Q: What is the target?

A: Pyocin activator protein PrtN, from Pseudomonadota, possibly just one domain of it. The binder, an antibody Fv, meets a site made of helices and loops.

Q: These are the starting sequences, each chain numbered sequentially rather than by an antibody scheme.

Target: MALNINDFLWANYGPIMDSKAICKILHYPTVTALKMARSRGSLPFSPVTIEHRRGVFAMTNEIVEVLERIERERKLTTVSQKRRTEDTLA

Antibody: VH: DVQLQESGPSLVKPSQTLSLTCSVTGDSISNQAWSWIRKFPGNRLEYMGYVTTEDFALYNPSLKSRISITRDTSKNQYYLDLNSVTTEDTATYYCANMQGEYWGQGTLVTVSA VL: DIVLTQSPATLSVTPGNSVSLSCRASQSISSNLHWYQQKSHESPRLLIKYASTLMSGIPSRFSGSGSGTDFTLSINSVETEDFGMYFCQQMRSPHLTFGGGTKLEIK

In silico complex, binder last:
């Protein structure tokens, strides 16, 4: 696969991603925004805690699944837009 | 060509701190996460911990109060400090990238009075 | 902690024969398992990543299979340079762990 999300994330972050990594990869503007999303229950992953450490953490494999789900949904939306365009041209 | 080289003492006395350096050439250490692994007599491998591109480090729970893994991107090096060593810490120590693709040659550290 | 149990502990084989090495995980790790070879006085060498992906430069006589809890490294037509230790490593949990190893030796 030309894009290997699993290899990329594990190479950079290992098995667990900290708040800074999560914000960078999932495009949260700040760690505060990420914490607010956790408080509201709106994170697309199940956050984990590390004993004696502050912040939001995630299993890297779960972030991989989030990114793969987003990519699948993008492809389905693109196919639907193509089908509607073709219907219009017919 | 990524290459890793461990350096540090080969003999450390009990209760002292074991300090090792991994020197990396062929790529910047800022481009991926890096690990320390050790192999005990009897061929048992133990993953000690890692440090990420965001300077997040996570350690084997059995070592967490004694271990520190840090890096210096300006020297392209990362480090292992293991405090309060005992003879049970005698092992060959390896540095490696997170994915296990590149390993140093290993350095034997003996802990002996 | 995820425990990886490798069997057999020692496997004696005549060159030219094929072998399979087992790694079993105490809980599902999907396909998050790597296989390493370590010959005497050498560093570990990554053979297989993610259960079945053969690393560049590794002979095609090596292959990996399995997912979940049961994993196998197969060596078709063992050669003399293949003797040594083989380790599996899980990449699922933050506390990365290795199996106890299988020693592959000449019969």
């Amino acid at each position: 696969m030309a894009l290997n999300i699993n290899d990329f994330l594990w190479a950079n972050y290992g098995p667990i991603m900290d708040s800074k990594a999560i914000c960078k990869i999932l495009h949260y503007p700040t760690v505060t925004a990420l914490k607010m999303a956790r408080s509201r229950g709106s994170l697309p992953f199940s956050p984990v805690t590390i004993e004696h450490r502050r912040g939001v953490f995630a299993m890297t494999n779960e972030i991989v699944e989030v990114l793969e789900r987003i990519e699948r949904e993008r492809k389905l939306t693109t196919v639907s837009q193509k089908r509607r365009t073709e219907d219009t041209l017919a | 060509d990524v290459q890793l080289q461990e350096s540090g003492p080969s003999l450390v006395k009990p209760s002292q701190t074991l300090s090792l350096t991994c020197s990396v050439t062929g790529d910047s250490i800022s481009n991926q996460a890096w690990s320390w692994i050790r192999k005990f007599p009897g061929n048992r491998l133990e993953y000690m911990g890692y440090v990420t591109t965001e300077d997040f480090a996570l350690y084997n729970p059995s070592l967490k109060s004694r271990i520190s893994i840090t890096r210096d991107t300006s020297k392209n090096q990362y480090y292992l400090d293991l405090n309060s060593v005992t003879t049970e810490d005698t092992a060959t120590y390896y540095c490696a990238n997170m994915q296990g693709e590149y390993w140093g040659q290993g350095t034997l550290v003996t802990v002996s009075a | 902690d995820i425990v990886l149990t490798q069997s057999p502990a020692t496997l004696s084989v005549t060159p030219g024969n094929s072998v399979s090495l087992s790694c079993r995980a105490s809980q599902s790790i999907s396909s998050n398992l790597h296989w390493y070879q370590q010959k005497s006085h050498e560093s570990p060498r990554l053979l297989i990543k993610y259960a079945s992906t053969l690393m560049s430069g590794i002979p095609s006589r090596f292959s990996g299979s399995g997912s979940g809890t049961d994993f196998t490294l197969s060596i078709n037509s063992v050669e003399t340079e293949d003797f040594g230790m083989y380790f599996c490593q899980q990449m699922r949990s933050p506390h990365l762990t290795f199996g106890g190893g299988t020693k592959l030796e000449i019969k």

How do they meet?

A: Heavy CDR-H2 lies along target N12 to D18 and reaches I50 and F57, while CDR-H3 and the light chain gather around D7, W10 and P15. Every structure and every effect on binding here is a computed prediction, not a measurement.

Q: What about heavy T52→A and F56→L, in CDR-H2? T52 touches target Y13, and F56 lies against I16, D18, I50 and F57.

A: The design comes out far behind in the prediction, with no reliable pose. Both side chains shrink and may leave gaps, but neither can be singled out.

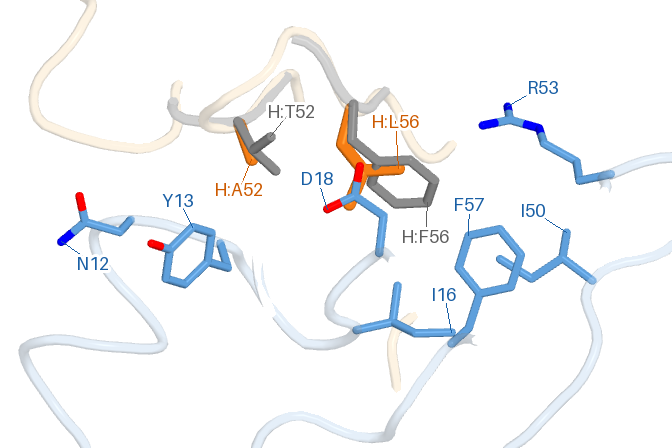
Heavy T52→A and F56→L overlaid on the starting pose near target Y13, I16 and F57, with old side chains gray, new ones orange and the target blue. Dashes in these pictures mark polar contacts in a single prediction; a bond that most other predictions lack is treated as absent in the text.

Q: Suppose heavy F56→N comes with heavy Q32→Y, where CDR-H1 touches target A11?

A: This is a far poorer predicted binder, and its placement is uncertain. Polar asparagine plausibly suits that largely hydrophobic patch badly, though the tyrosine may contribute.

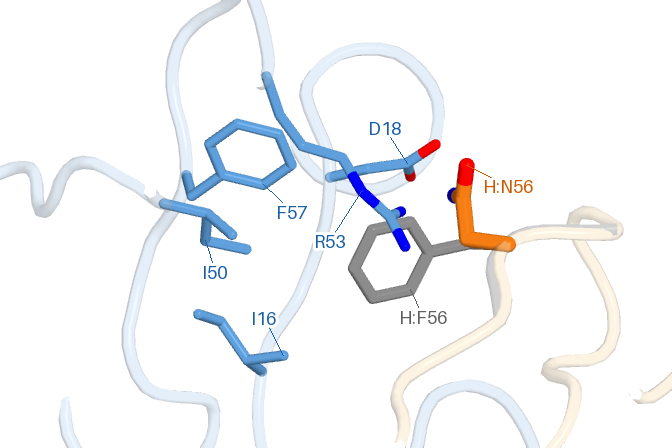
Heavy F56→N overlaid on the starting pose beside target I16, I50 and F57.

Q: And heavy T52→S with A57→T? T52 meets target Y13, and the A57 backbone hydrogen-bonds to target R53.

A: The pair is expected to enhance affinity greatly and becomes the incumbent. Both contacts persist, and heavy Y50 gains contact with Y13 and hydrogen bonds to the backbone of Y13 and I16. Smaller serine may let the loop settle closer, but the replacements are not separated.

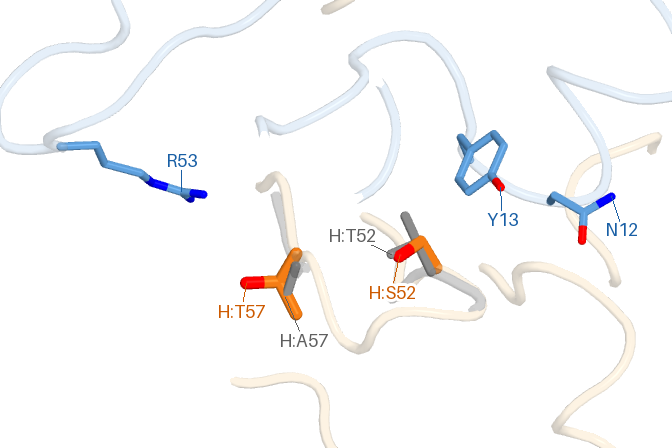
Heavy T52→S and A57→T with target N12, Y13 and R53.

Q: What if heavy S52→K, against target Y13, accompanies heavy F56→M in the hydrophobic patch?

A: The design falls far behind in the prediction and finds no dependable pose. Lysine may crowd Y13, and methionine lacks the ring's flat face.

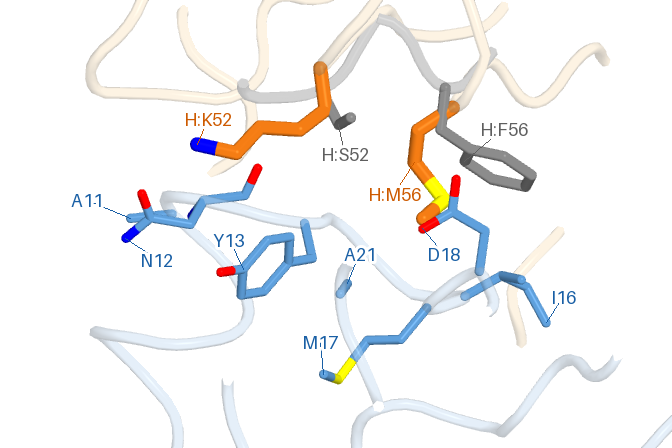
Heavy S52→K and F56→M overlaid on the incumbent's pose near target Y13, I16 and D18.

Q: How about heavy F56→W, heavy T57→Q and light M91→F? T57 bonds to target R53; M91, in CDR-L3, touches W10 and bonds through its backbone to N61.

A: Together they are expected to reduce affinity sharply. The pose is unreliable, so crowding by larger side chains is only a guess.

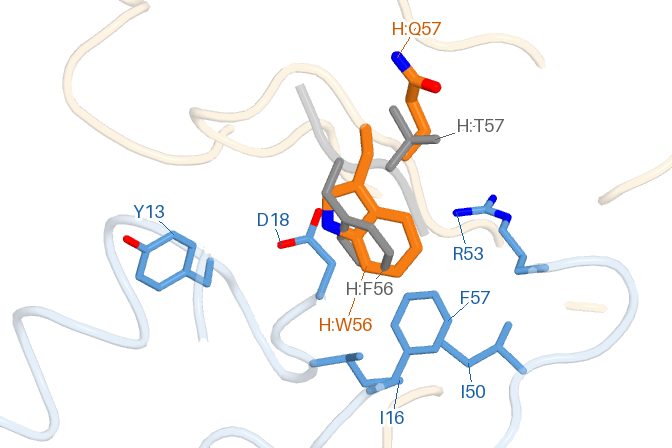
Heavy F56→W and T57→Q near target I16, R53 and F57.

Q: Take heavy T53→L, heavy Q99→Y and light P94→L. T53 hydrogen-bonds to target N12, Q99 bonds to D7 and touches W10 and A11, and P94 contacts P15, I16 and M59.

A: That makes a poorer predicted binder. L53 keeps only the backbone-to-backbone bond to N12, Y99 loses A11 and the bond to D7's backbone, and L94 trades P15 and M59 for I50. The lost hydrogen bonds may matter.

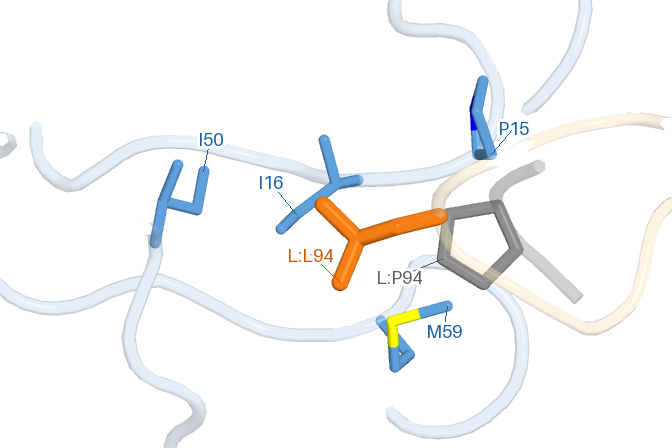
Light P94→L among target P15, I16, I50 and M59.

Q: What of light P94→L with heavy S52→L, next to target Y13?

A: Predicted affinity drops steeply, and no trustworthy pose emerges. Like lysine, leucine may be too large at heavy 52, though neither appears alone.

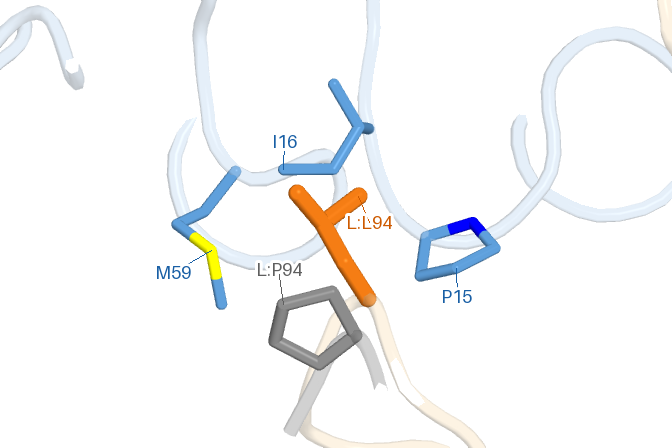
Light P94→L overlaid on the incumbent's pose by target P15, I16 and M59.

Q: And heavy Y50→R alone? The tyrosine lies along target Y13, G14 and P15 and bonds to the backbone of Y13 and I16.

A: It comes out far behind in the prediction, without a credible pose. Flexible, charged arginine probably cannot reproduce a rigid ring with a well-placed hydroxyl.

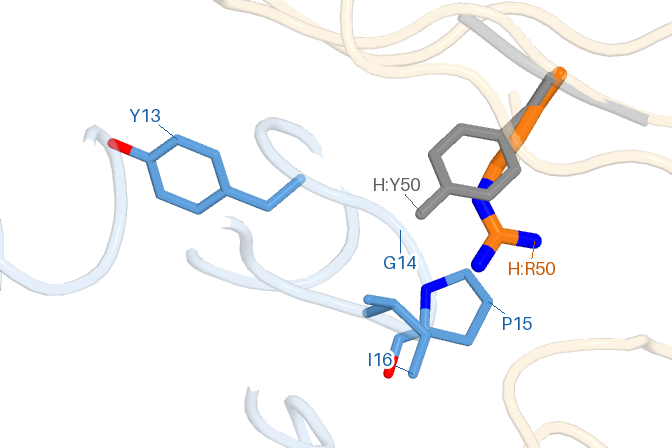
Heavy Y50→R overlaid on the incumbent's pose along target Y13 to I16.

Q: What does heavy E54→L do? The glutamate touches target Y13 and forms salt bridges with K20 and K24.

A: It gives a better predicted binder, the new incumbent. Leucine rests against Y13, K20 and A21, and heavy T53 gains a hydrogen bond to N12. The salt bridges seem dispensable, perhaps because water competes for those charges.

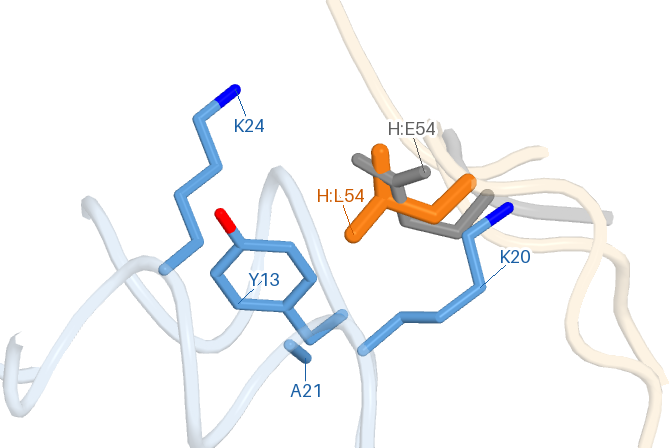
Heavy E54→L beside target Y13, K20, A21 and K24.

Q: Consider heavy L54→D, light N32→H and light P94→M. L54 has those contacts, N32 in CDR-L1 grazes target N61, and P94 meets P15, I16 and M59.

A: The design comes out ahead in the prediction, and all three carry forward. M94 contacts I16 and M59, light L96 regains P15, and H32 still just brushes N61. D54 touches K20 but sits near the like charge of D18. Methionine may fit its hydrophobic neighbours well, but the contacts do not settle the credit.

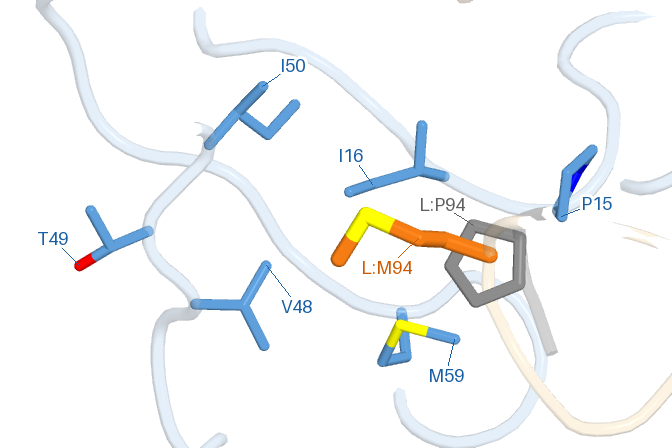
Light P94→M near target P15, I16 and M59.

Q: What about light S31→K and R92→K? S31 has no lasting target contact, and R92 skims M59 and N61.

A: The prediction is about level, so the incumbent stays. Light H32 moves against N61, but both lysines remain peripheral.

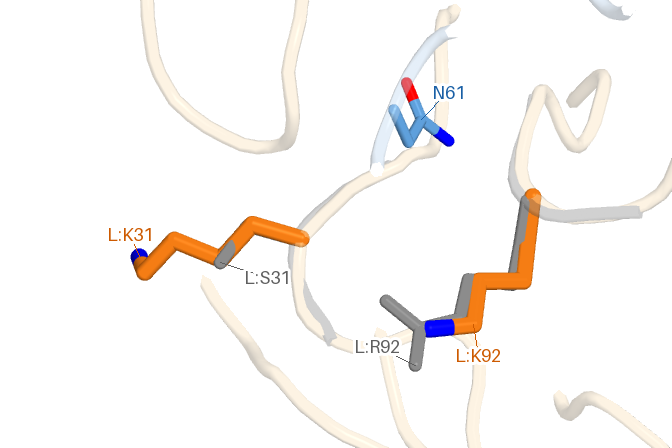
Light S31→K and R92→K with target N61.

Q: And light S31→K by itself?

A: Predicted affinity is essentially unchanged. Lysine, like serine, makes no steady contact.

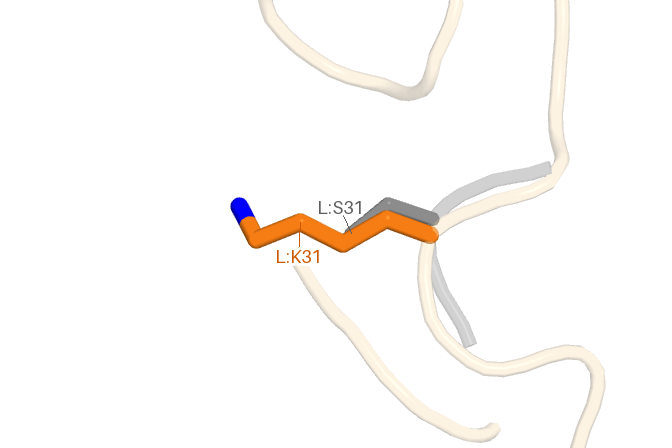
Light S31→K, with no target residue close enough to draw.

Q: How do heavy E101→Q in CDR-H3 and light H95→Y in CDR-L3 fare? Neither old residue steadily touches the target.

A: They tie with the incumbent in the prediction and are not kept. Y95 only grazes target I50, Q101 stays clear, and heavy D54 loses K20.

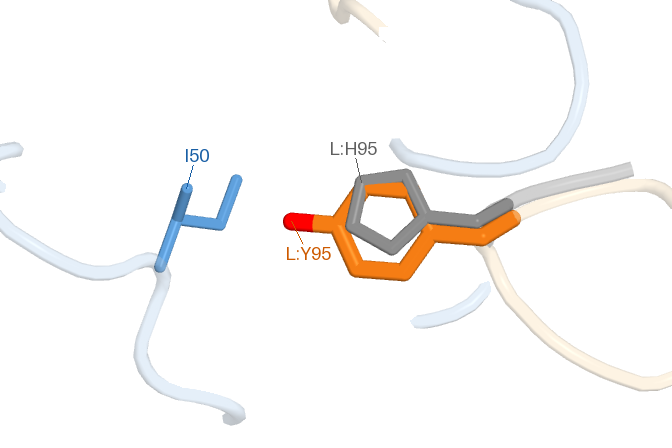
Light H95→Y near target I50.

Q: Suppose heavy F56→W joins heavy L58→Y and light S93→A? F56 occupies its patch, L58 touches target I50, and S93 brushes P15 and M59.

A: This is expected to reduce affinity greatly. Yet W56 adds R53, Y58 adds I16, and A93 stays marginal, while heavy D54 loses K20. The contacts do not explain the drop; larger rings might strain the fit.

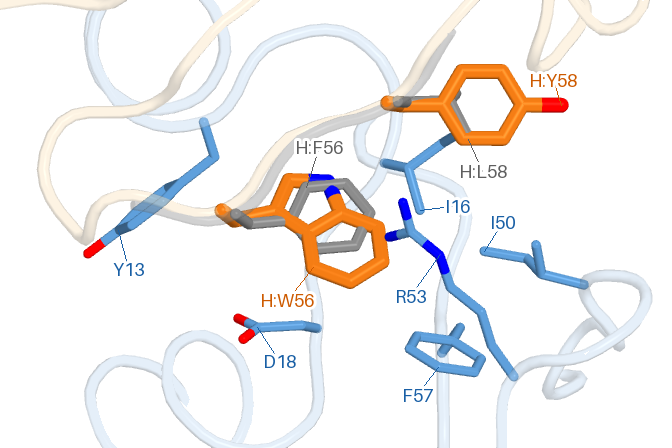
Heavy F56→W and L58→Y against target I16, I50, R53 and F57.

Q: What about light I29→V, M91→A and R92→K? I29 makes no steady contact, M91 meets target W10 and N61, and R92 skims M59 and N61.

A: The design is neither ahead nor behind in the prediction, and the incumbent stands. Each position keeps its role, and light H32 draws closer to N61.

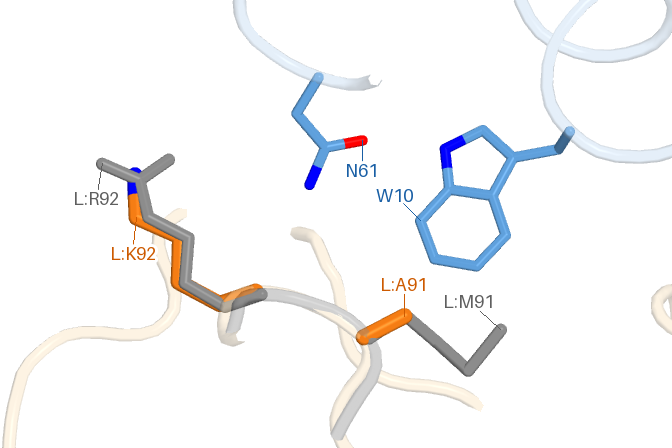
Light M91→A and R92→K with target W10 and N61.

Q: And light R92→K alone?

A: No real change in affinity is expected. Lysine keeps the charge and the glancing contacts.

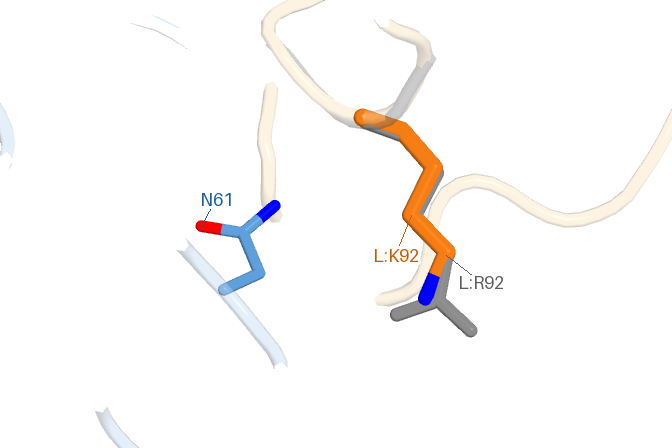
Light R92→K beside target N61.

Q: What about light M91→A alone?

A: It is an equivalent predicted binder and is not adopted. Alanine still touches target W10 and keeps the backbone bond to N61, so the long side chain appears unnecessary.

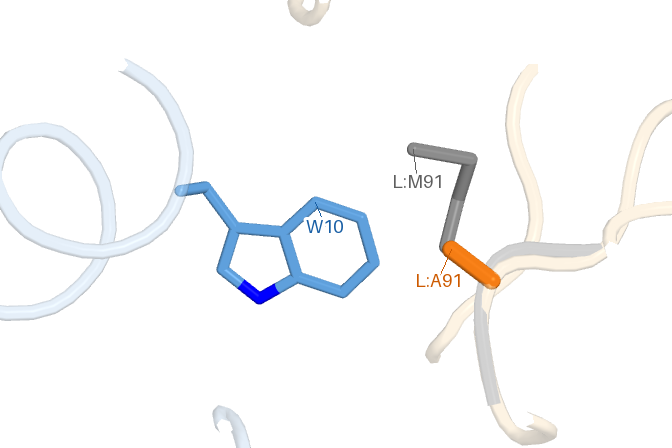
Light M91→A next to target W10.

Q: Which design is best overall?

A: The incumbent carrying heavy T52→S, E54→D and A57→T with light N32→H and P94→M. It is a far better predicted binder than the start, with a confidently modelled interface.

Its sequence: VH: DVQLQESGPSLVKPSQTLSLTCSVTGDSISNQAWSWIRKFPGNRLEYMGYVSTDDFTLYNPSLKSRISITRDTSKNQYYLDLNSVTTEDTATYYCANMQGEYWGQGTLVTVSA VL: DIVLTQSPATLSVTPGNSVSLSCRASQSISSHLHWYQQKSHESPRLLIKYASTLMSGIPSRFSGSGSGTDFTLSINSVETEDFGMYFCQQMRSMHLTFGGGTKLEIK

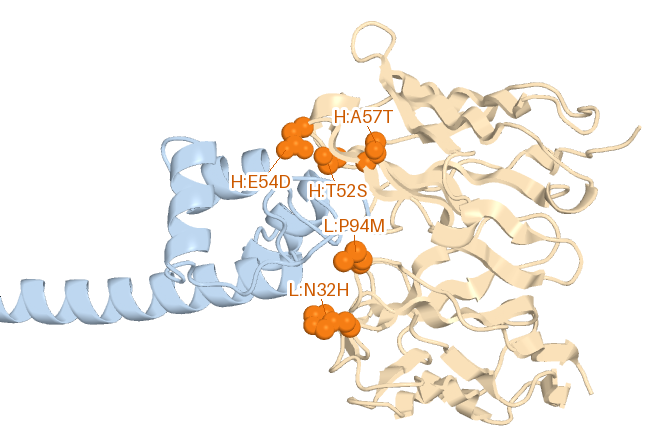
The final complex, target pale blue and binder pale orange, with side chains that differ from the start as orange spheres.

Q: What does this target want from a binder?

A: The predictions favor a closely fitted CDR-H2: tyrosine at heavy 50 along target Y13 to I16, small serine at heavy 52, threonine at heavy 53 bonding to N12, and phenylalanine at heavy 56 against I16, I50 and F57. Heavy T57 holds target R53 through its backbone, and heavy 54 needs no salt bridge. Light M94 covers target I16 and M59, while light K49 pairs with D7, though K49 is never varied. Light 31, 91 and 92 tolerate the replacements made there alone.

The predictions argue against arginine at heavy 50, and against bulk at heavy 52 or replacing heavy F56, although those two warnings rest on combined replacements.